# A minibinder at the surface of uroporphyrin-III methyltransferase

The starting design is a helical, 63-residue minibinder that rests against uroporphyrin-III methyltransferase from Alicyclobacillus, mainly through its first helix. All structures and binding changes here are computed predictions, not observations.

Target: MTISIKRIYTPIDKTDGFRVLVDRLWPRGISKDNARLDMWAKELAPSTELRTWFHANTNEFAQFRERYRAELLSSEEARETMHQLERMAAAGPVTLLYSSRFEPENNASVLAELIQEKTFEPPCDDV

Starting design: EEYEEESEEERRERMRRFFRNFLEYLKRNGLLNRKYLEEFAKYFPPRMRKLFLEVLKEFFKEQ

Predicted complex (target, then binder):
């Protein structure tokens, strides 16, 4: 199983596999044709409120990580999507794309970590 | 020497193989469910959704 993260402005490589954008807004300066996305998973991006807060508080990555994980785990749609991405990553390479210049302290790194933990289960019939 | 060599047709074929590998993985692990996968396809952009559904249909015909 391989989940990688990669800044969307980094040149595309065929070894990227299934390319998933995990930002809410389309990155500036790159066309959809040039990005060669396979999926735009807006439901996996941090909320606008959380992203804005973190942009103003970049030294608080630990708190961002906790809040972002909570957002993802509280959303049935996000859990379903993360589960399918985990299953896809078991079948071939998956690369999460982000536009932030901060590495490794960014949304994609937190998301990749959460998917790799396998701590979210398939939705049960009462959720 | 740069990445730009992959044509749209080559990318389409690579993604078809990826989706088939994904479905085989699900089958081997007892997770293959056509109705659920058709519902999940709604989260793909239109072009990828169409491709995924084509692969899904072909895969289930072979089963």
């Amino acid at each position: 199983m391989t989940i990688s993260i990669k800044r969307i402005y980094t040149p595309i490589d065929k070894t990227d596999g299934f390319r998933v954008l995990v930002d809410r807004l389309w990155p500036r300066g790159i066309s959809k044709d040039n990005a060669r996305l396979d999926m735009w998973a807006k439901e996996l991006a941090p909320s606008t409120e959380l992203r804005t807060w973190f942009h103003a508080n970049t030294n608080e990555f630990a708190q961002f990580r906790e809040r972002y994980r909570a957002e993802l785990l509280s959303s049935e749609e996000a859990r379903e999507t993360m589960h399918q991405l985990e299953r896809m990553a078991a079948a071939g390479p998956v690369t999460l794309l982000y536009s932030s210049r901060f590495e490794p302290e960014n949304n994609a790194s937190v998301l990749a970590e959460l998917i790799q933990e396998k701590t979210f289960e398939p939705p049960c019939d009462d959720v | 020497e740069e990445y730009e060599e992959e044509s749209e047709e080559e990318r389409r074929e690579r993604m078809r193989r990826f989706f088939r590998n994904f479905l085989e993985y699900l089958k081997r692990n007892g997770l293959l469910n056509r109705k659920y996968l058709e519902e999940f396809a709604k989260y793909f952009p239109p072009r990828m959704r169409k491709l995924f559904l084509e692969v899904l249909k072909e895969f289930f015909k072979e089963q």

Binder Phe18, Phe19, Phe22 and Phe44 cover a largely nonpolar patch around target Phe18, Met39 and Met88. Beside it, binder Glu6 and Arg11 form salt bridges with Arg36 and Asp38, respectively, in a target loop. Each mutant is built on and compared with the baseline, the best design so far.

## Helix 1 and its surroundings

Gain, loss or no change from R11G with F40L?

Prediction: Loss. The mutant cannot be placed reliably on the target. Glycine removes the arginine that pairs with target Asp38 and hydrogen-bonds to the backbone of target Arg36 and Leu37, while leucine replaces a ring lying against target Gln84. Either could be responsible.

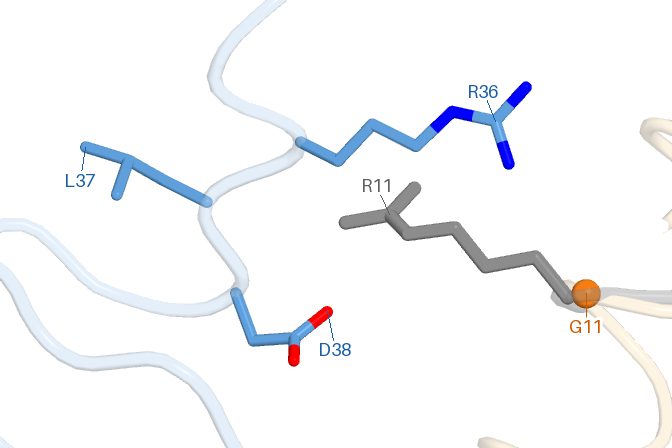
R11G laid onto the baseline pose, with the old side chain in gray, the new residue in orange and target Arg36, Leu37 and Asp38 in blue. In every panel, a dashed line is a polar contact in that particular model; the discussion ignores those that don't recur across predictions.

Are Y3S and L31R together likely to hurt the interaction?

Prediction: Yes, they likely hurt it. In the baseline, binder Tyr3 leans on target Lys14 and binder Leu31 on target Arg87. Serine offers less surface, and arginine may bring like charges together, but the mutant has no dependable pose to confirm either idea.

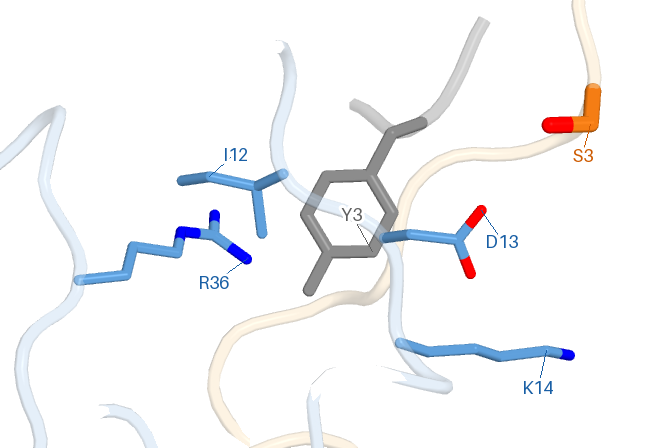
Y3S laid onto the baseline pose, near target Lys14 and Arg36.

Were the binder to carry Y3R and F22Q, how would it fare?

Prediction: Likely worse than the baseline. Its placement becomes uncertain. Glutamine is plausibly a poor substitute for the ring covering target Arg87 and Met88, and target Lys14 may repel binder Arg3.

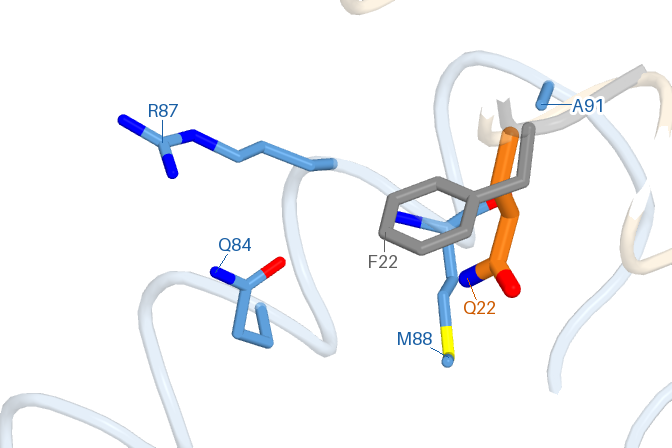
F22Q laid onto the baseline pose, near target Arg87 and Met88.

How does R11Y with E39K rate for binding?

Prediction: Highly beneficial, most likely, and this mutant becomes the baseline. Binder Tyr11 hydrogen-bonds to target Asp38 in place of arginine's salt bridge and backbone bonds, suggesting that this site needs no positive charge. Binder Lys39 makes no lasting contact, though its share of the gain cannot be separated out. Binder Arg14 now meets target Lys14, while binder Met15 leaves target Asp38 and binder Pro45 leaves target Met39.

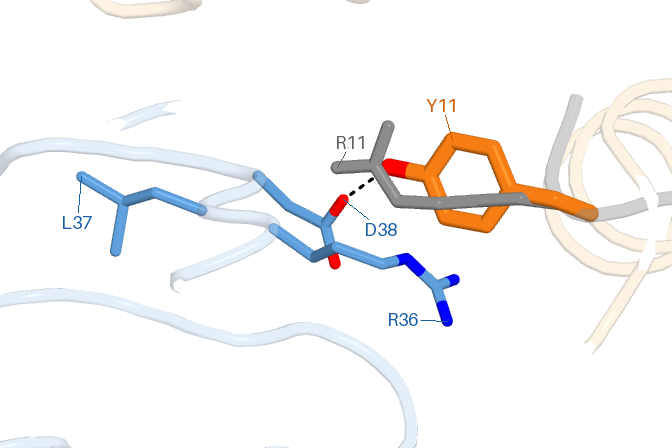
R11Y beside target Arg36, Leu37 and Asp38.

Gain, loss or no change from M15Q?

Prediction: A large loss. Binder Met15 lies against target Phe18, and with glutamine no trustworthy pose emerges. In this baseline, the polar amide apparently fails to make up for that nonpolar contact.

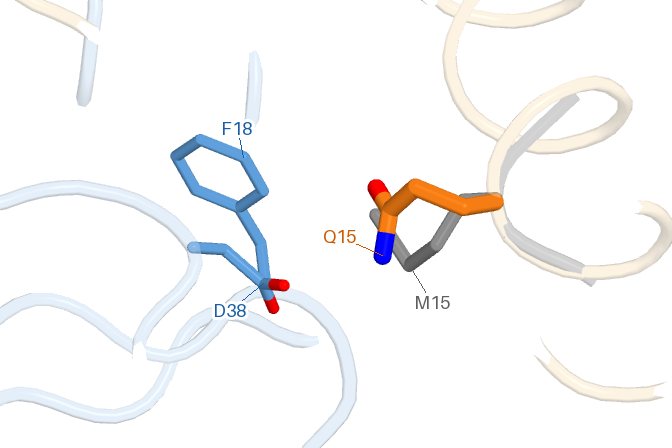
M15Q laid onto the baseline pose, near target Phe18 and Asp38.

Is E6D with F18L likely to hurt the interaction?

Prediction: Yes, probably badly. Binder Glu6 only grazes target Lys14 and Arg36, whereas binder Phe18 nestles against target Phe18, Met88 and Gly92. Losing the ring is the likelier cause, but the mutations come together and the resulting pose is unreliable.

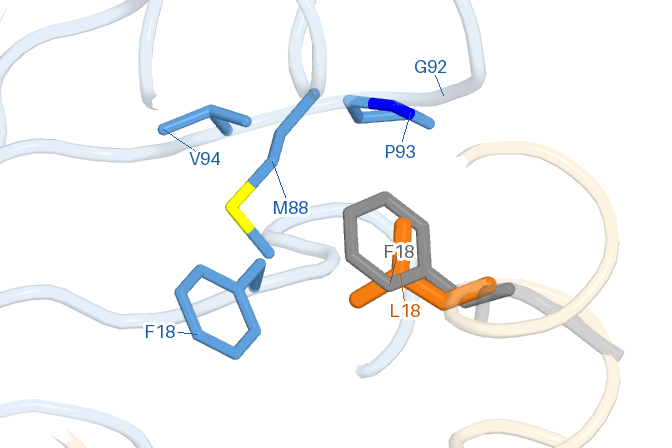
F18L laid onto the baseline pose, near target Phe18, Met88 and Gly92.

## The N-terminal loop and helix 2

Were the binder to carry E4S, how would it fare?

Prediction: Likely worse than the baseline. Neither glutamate nor serine keeps hold of the target from this loop position, so the contacts do not explain the loss.

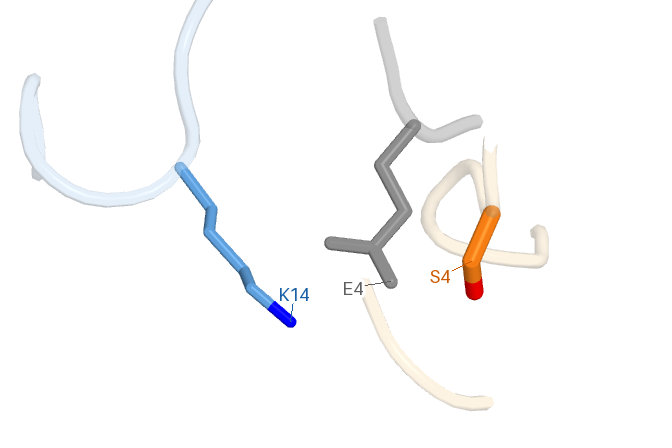
E4S with target Lys14.

How does E6H with F40A rate for binding?

Prediction: Very harmful, most likely. Binder Phe40 reaches from helix 2 to target Met39, Gln84 and Met88, a span alanine is probably too small to cover. The mutant has no clear placement, and replacing the lightly engaged binder Glu6 may also contribute.

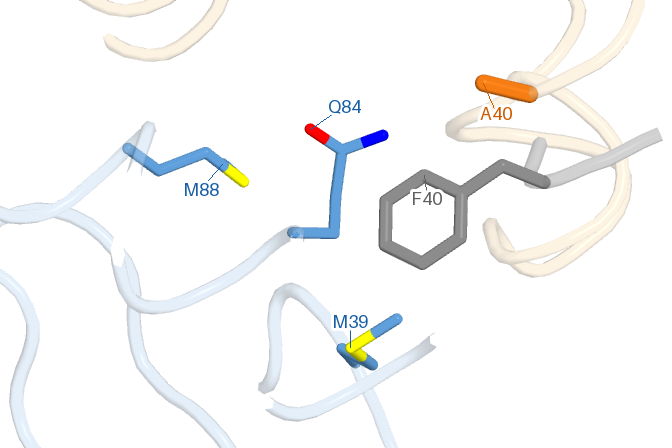
F40A beside target Met39, Gln84 and Met88.

Gain, loss or no change from E1N with F40R?

Prediction: A large loss, again without a reliable pose. Binder Glu1 merely brushes target Pro11. Arginine keeps bulk at binder position 40 but would bring charge beside target Met39 and Met88. Mutants with leucine, alanine or arginine here all lose, suggesting a preference for the ring, although each carries a second mutation.

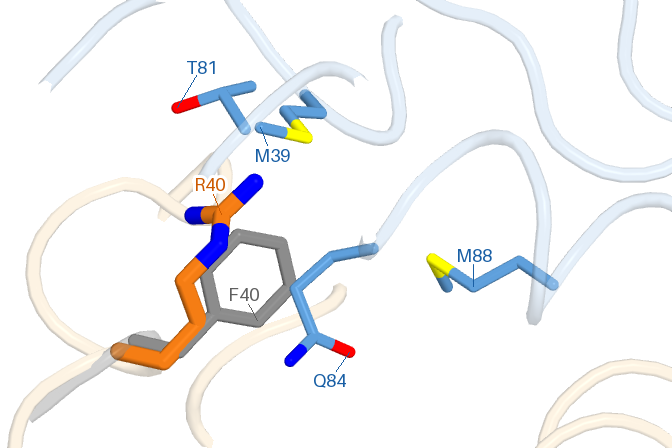
F40R laid onto the baseline pose, near target Met39, Thr81, Gln84 and Met88.

## Around target Asp38

Is P45T likely to hurt the interaction?

Prediction: No, it should help greatly, and it joins the baseline. In the loop before helix 3, binder Pro45 simply rests against target Asp38. Threonine contacts both target Leu37 and Asp38, hydrogen-bonding to the backbone of the former and pairing backbone to backbone with the latter. Its hydroxyl and backbone NH, both absent from proline, plausibly explain the gain. Elsewhere, binder Glu6 gains a backbone hydrogen bond to target Arg36, binder Phe18 reaches target Pro93, and binder Lys39 forms a salt bridge with target Glu80.

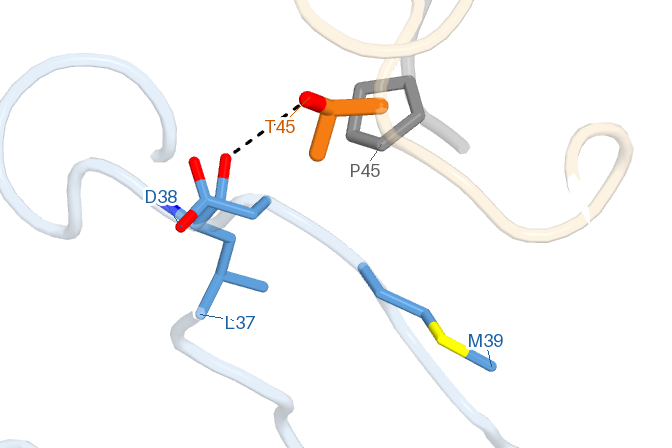
P45T beside target Leu37, Asp38 and Met39.

Were the binder now to carry E1N and M15Q, how would it fare?

Prediction: Likely better than the baseline, and both mutations are kept. Binder Gln15 trades methionine's contact with target Phe18 for hydrogen bonds to target Asp38 and the backbone of target Gly17. Binder position 1 has no lasting contact either way. Binder Arg14 also bonds to that glycine's backbone, and binder Phe18 and Tyr36 reach target Ala91 and Gln84, respectively, while the contacts with target Pro93 and Glu80 lapse.

M15Q alone is strongly unfavorable in the earlier baseline. Perhaps binder Thr45 seats the interface so that the amide finds partners, though a role for E1N cannot be excluded.

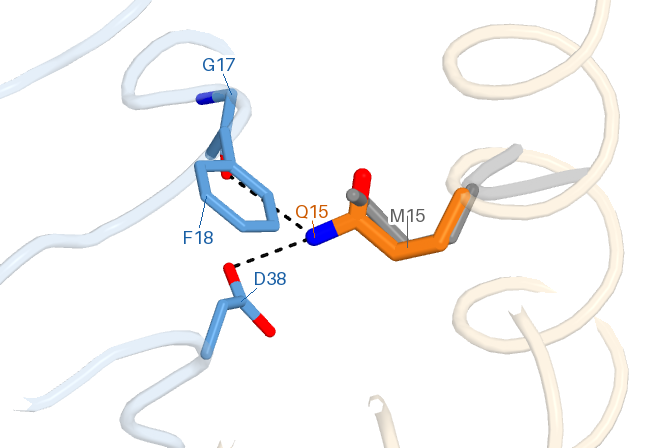
M15Q beside target Gly17, Phe18 and Asp38.

How does E4M with M48D rate for binding?

Prediction: Very harmful, most likely. No convincing pose is found. Binder Met48, in helix 3, touches target Asp38, so aspartate would probably face repulsion. Binder Glu4 has no stable partner, but the loss with E4S warns against dismissing its replacement.

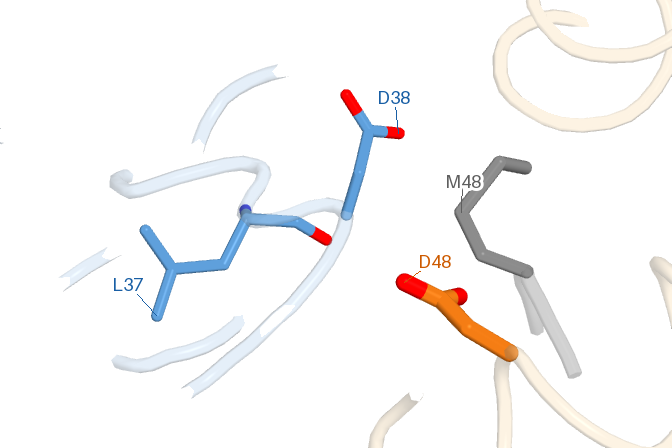
M48D laid onto the baseline pose, near target Leu37 and Asp38.

## The binder's nonpolar face

Gain, loss or no change from L26F?

Prediction: A large loss. The new ring in helix 1 keeps leucine's contact with target Arg87 and adds target Gln84, while binder Phe18 loses target Ala91. Extra bulk may disturb the neighboring fit, but the contacts hardly explain so large a drop.

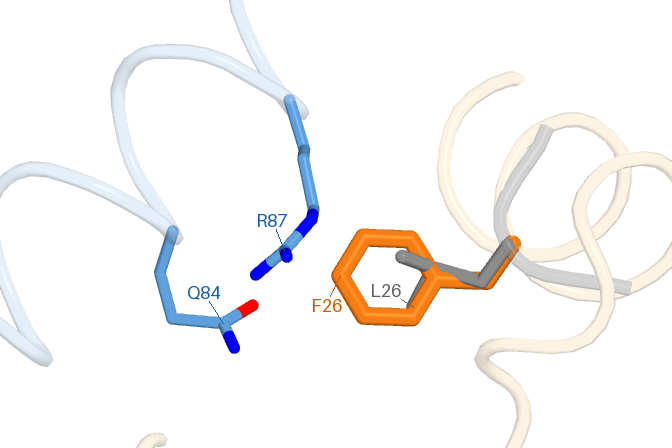
L26F beside target Gln84 and Arg87.

Is F18V likely to hurt the interaction?

Prediction: Yes, probably severely. Phenylalanine fits against target Phe18, Met88, Ala91 and Gly92, whereas valine scarcely reaches target Phe18. Binder Arg14 and Thr45 lose hydrogen bonds to the target backbone, and binder Tyr36 leaves target Gln84, suggesting that the ring also steadies the wider interface.

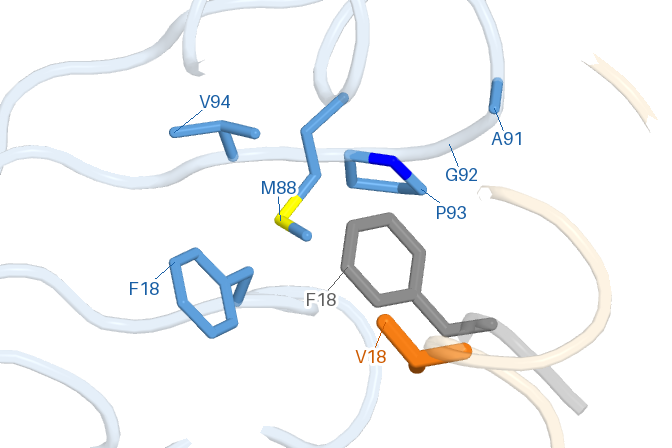
F18V beside target Phe18, Met88, Ala91 and Gly92.

Were the binder to carry E8I and F44V, how would it fare?

Prediction: Likely far worse than the baseline. Binder Ile8, in helix 1, gives up glutamate's salt bridge with target Arg36. Binder Val44, in the loop after helix 2, keeps target Phe18 but loses target Met39. Other contacts shift: binder Gln15 loses its bond to target Gly17, for instance, while binder Tyr36 gains one to target Gln84. Lost charge pairing and shorter reach could both matter.

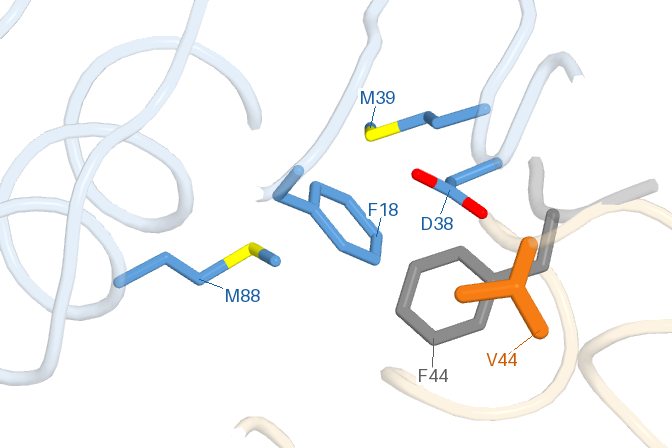
F44V beside target Phe18, Asp38, Met39 and Met88.

How does F18H rate for binding?

Prediction: Very harmful, most likely. The pose shifts, with binder His18 meeting target Met39 and hydrogen-bonding to the backbone of target Trp40. Binder Glu6 and Glu8 lose their salt bridges with target Arg36. A smaller, polar ring appears ill suited to the nonpolar site that phenylalanine occupies.

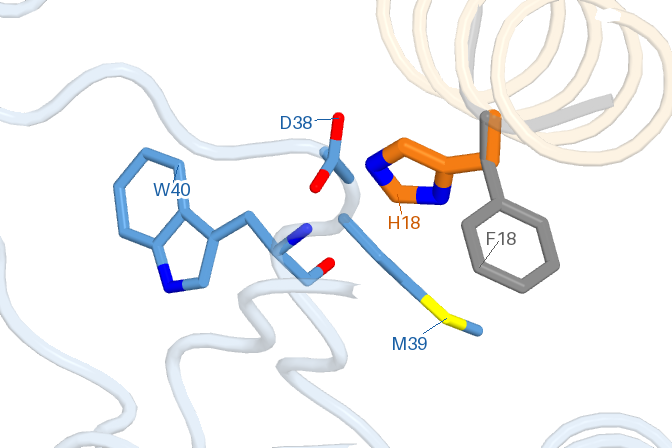
F18H with the baseline binder laid onto the new pose, near target Asp38, Met39 and Trp40.

## The whole interface

The best design carries E1N, R11Y, M15Q, E39K and P45T. It is predicted to bind far better than the starting design, with a confidently modelled interface.

Final design: NEYEEESEEEYRERQRRFFRNFLEYLKRNGLLNRKYLEKFAKYFTPRMRKLFLEVLKEFFKEQ

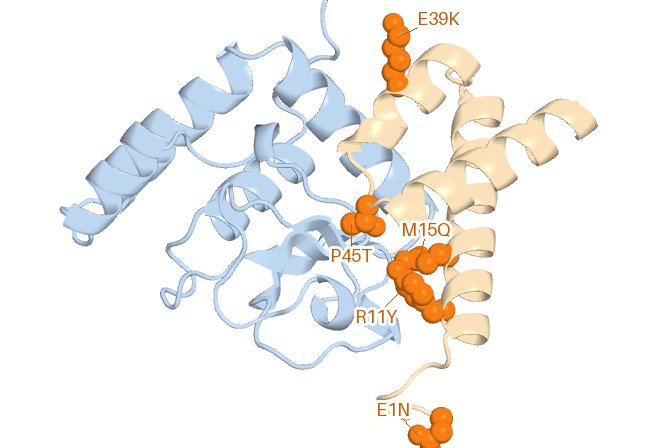
The final complex, with the target in pale blue, the binder in pale orange and side chains that differ from the start as orange spheres.

The predictions favor nonpolar aromatic cover over target Phe18, Met39 and Met88. Binder Phe18 is the clearest case, since valine and histidine each lose heavily on their own. Binder Phe22, Phe40 and Phe44 also seem worth keeping, on evidence from paired mutations. Larger is not always better, as binder position 26 favors leucine over phenylalanine.

Along target Arg36 to Asp38, the predictions favor hydrogen-bonding partners: threonine at binder position 45 and, with less direct support, tyrosine at 11. Glutamine at 15 is favored only in the design that also has Thr45 and Asn1. Binder Glu6 and Glu8 complement the charge of target Arg36.

The predictions argue against shrinking the binder's aromatic residues, replacing binder Glu4 merely because it looks idle and, more tentatively, putting charge at binder position 40 or like charges beside target Asp38, Lys14 and Arg87.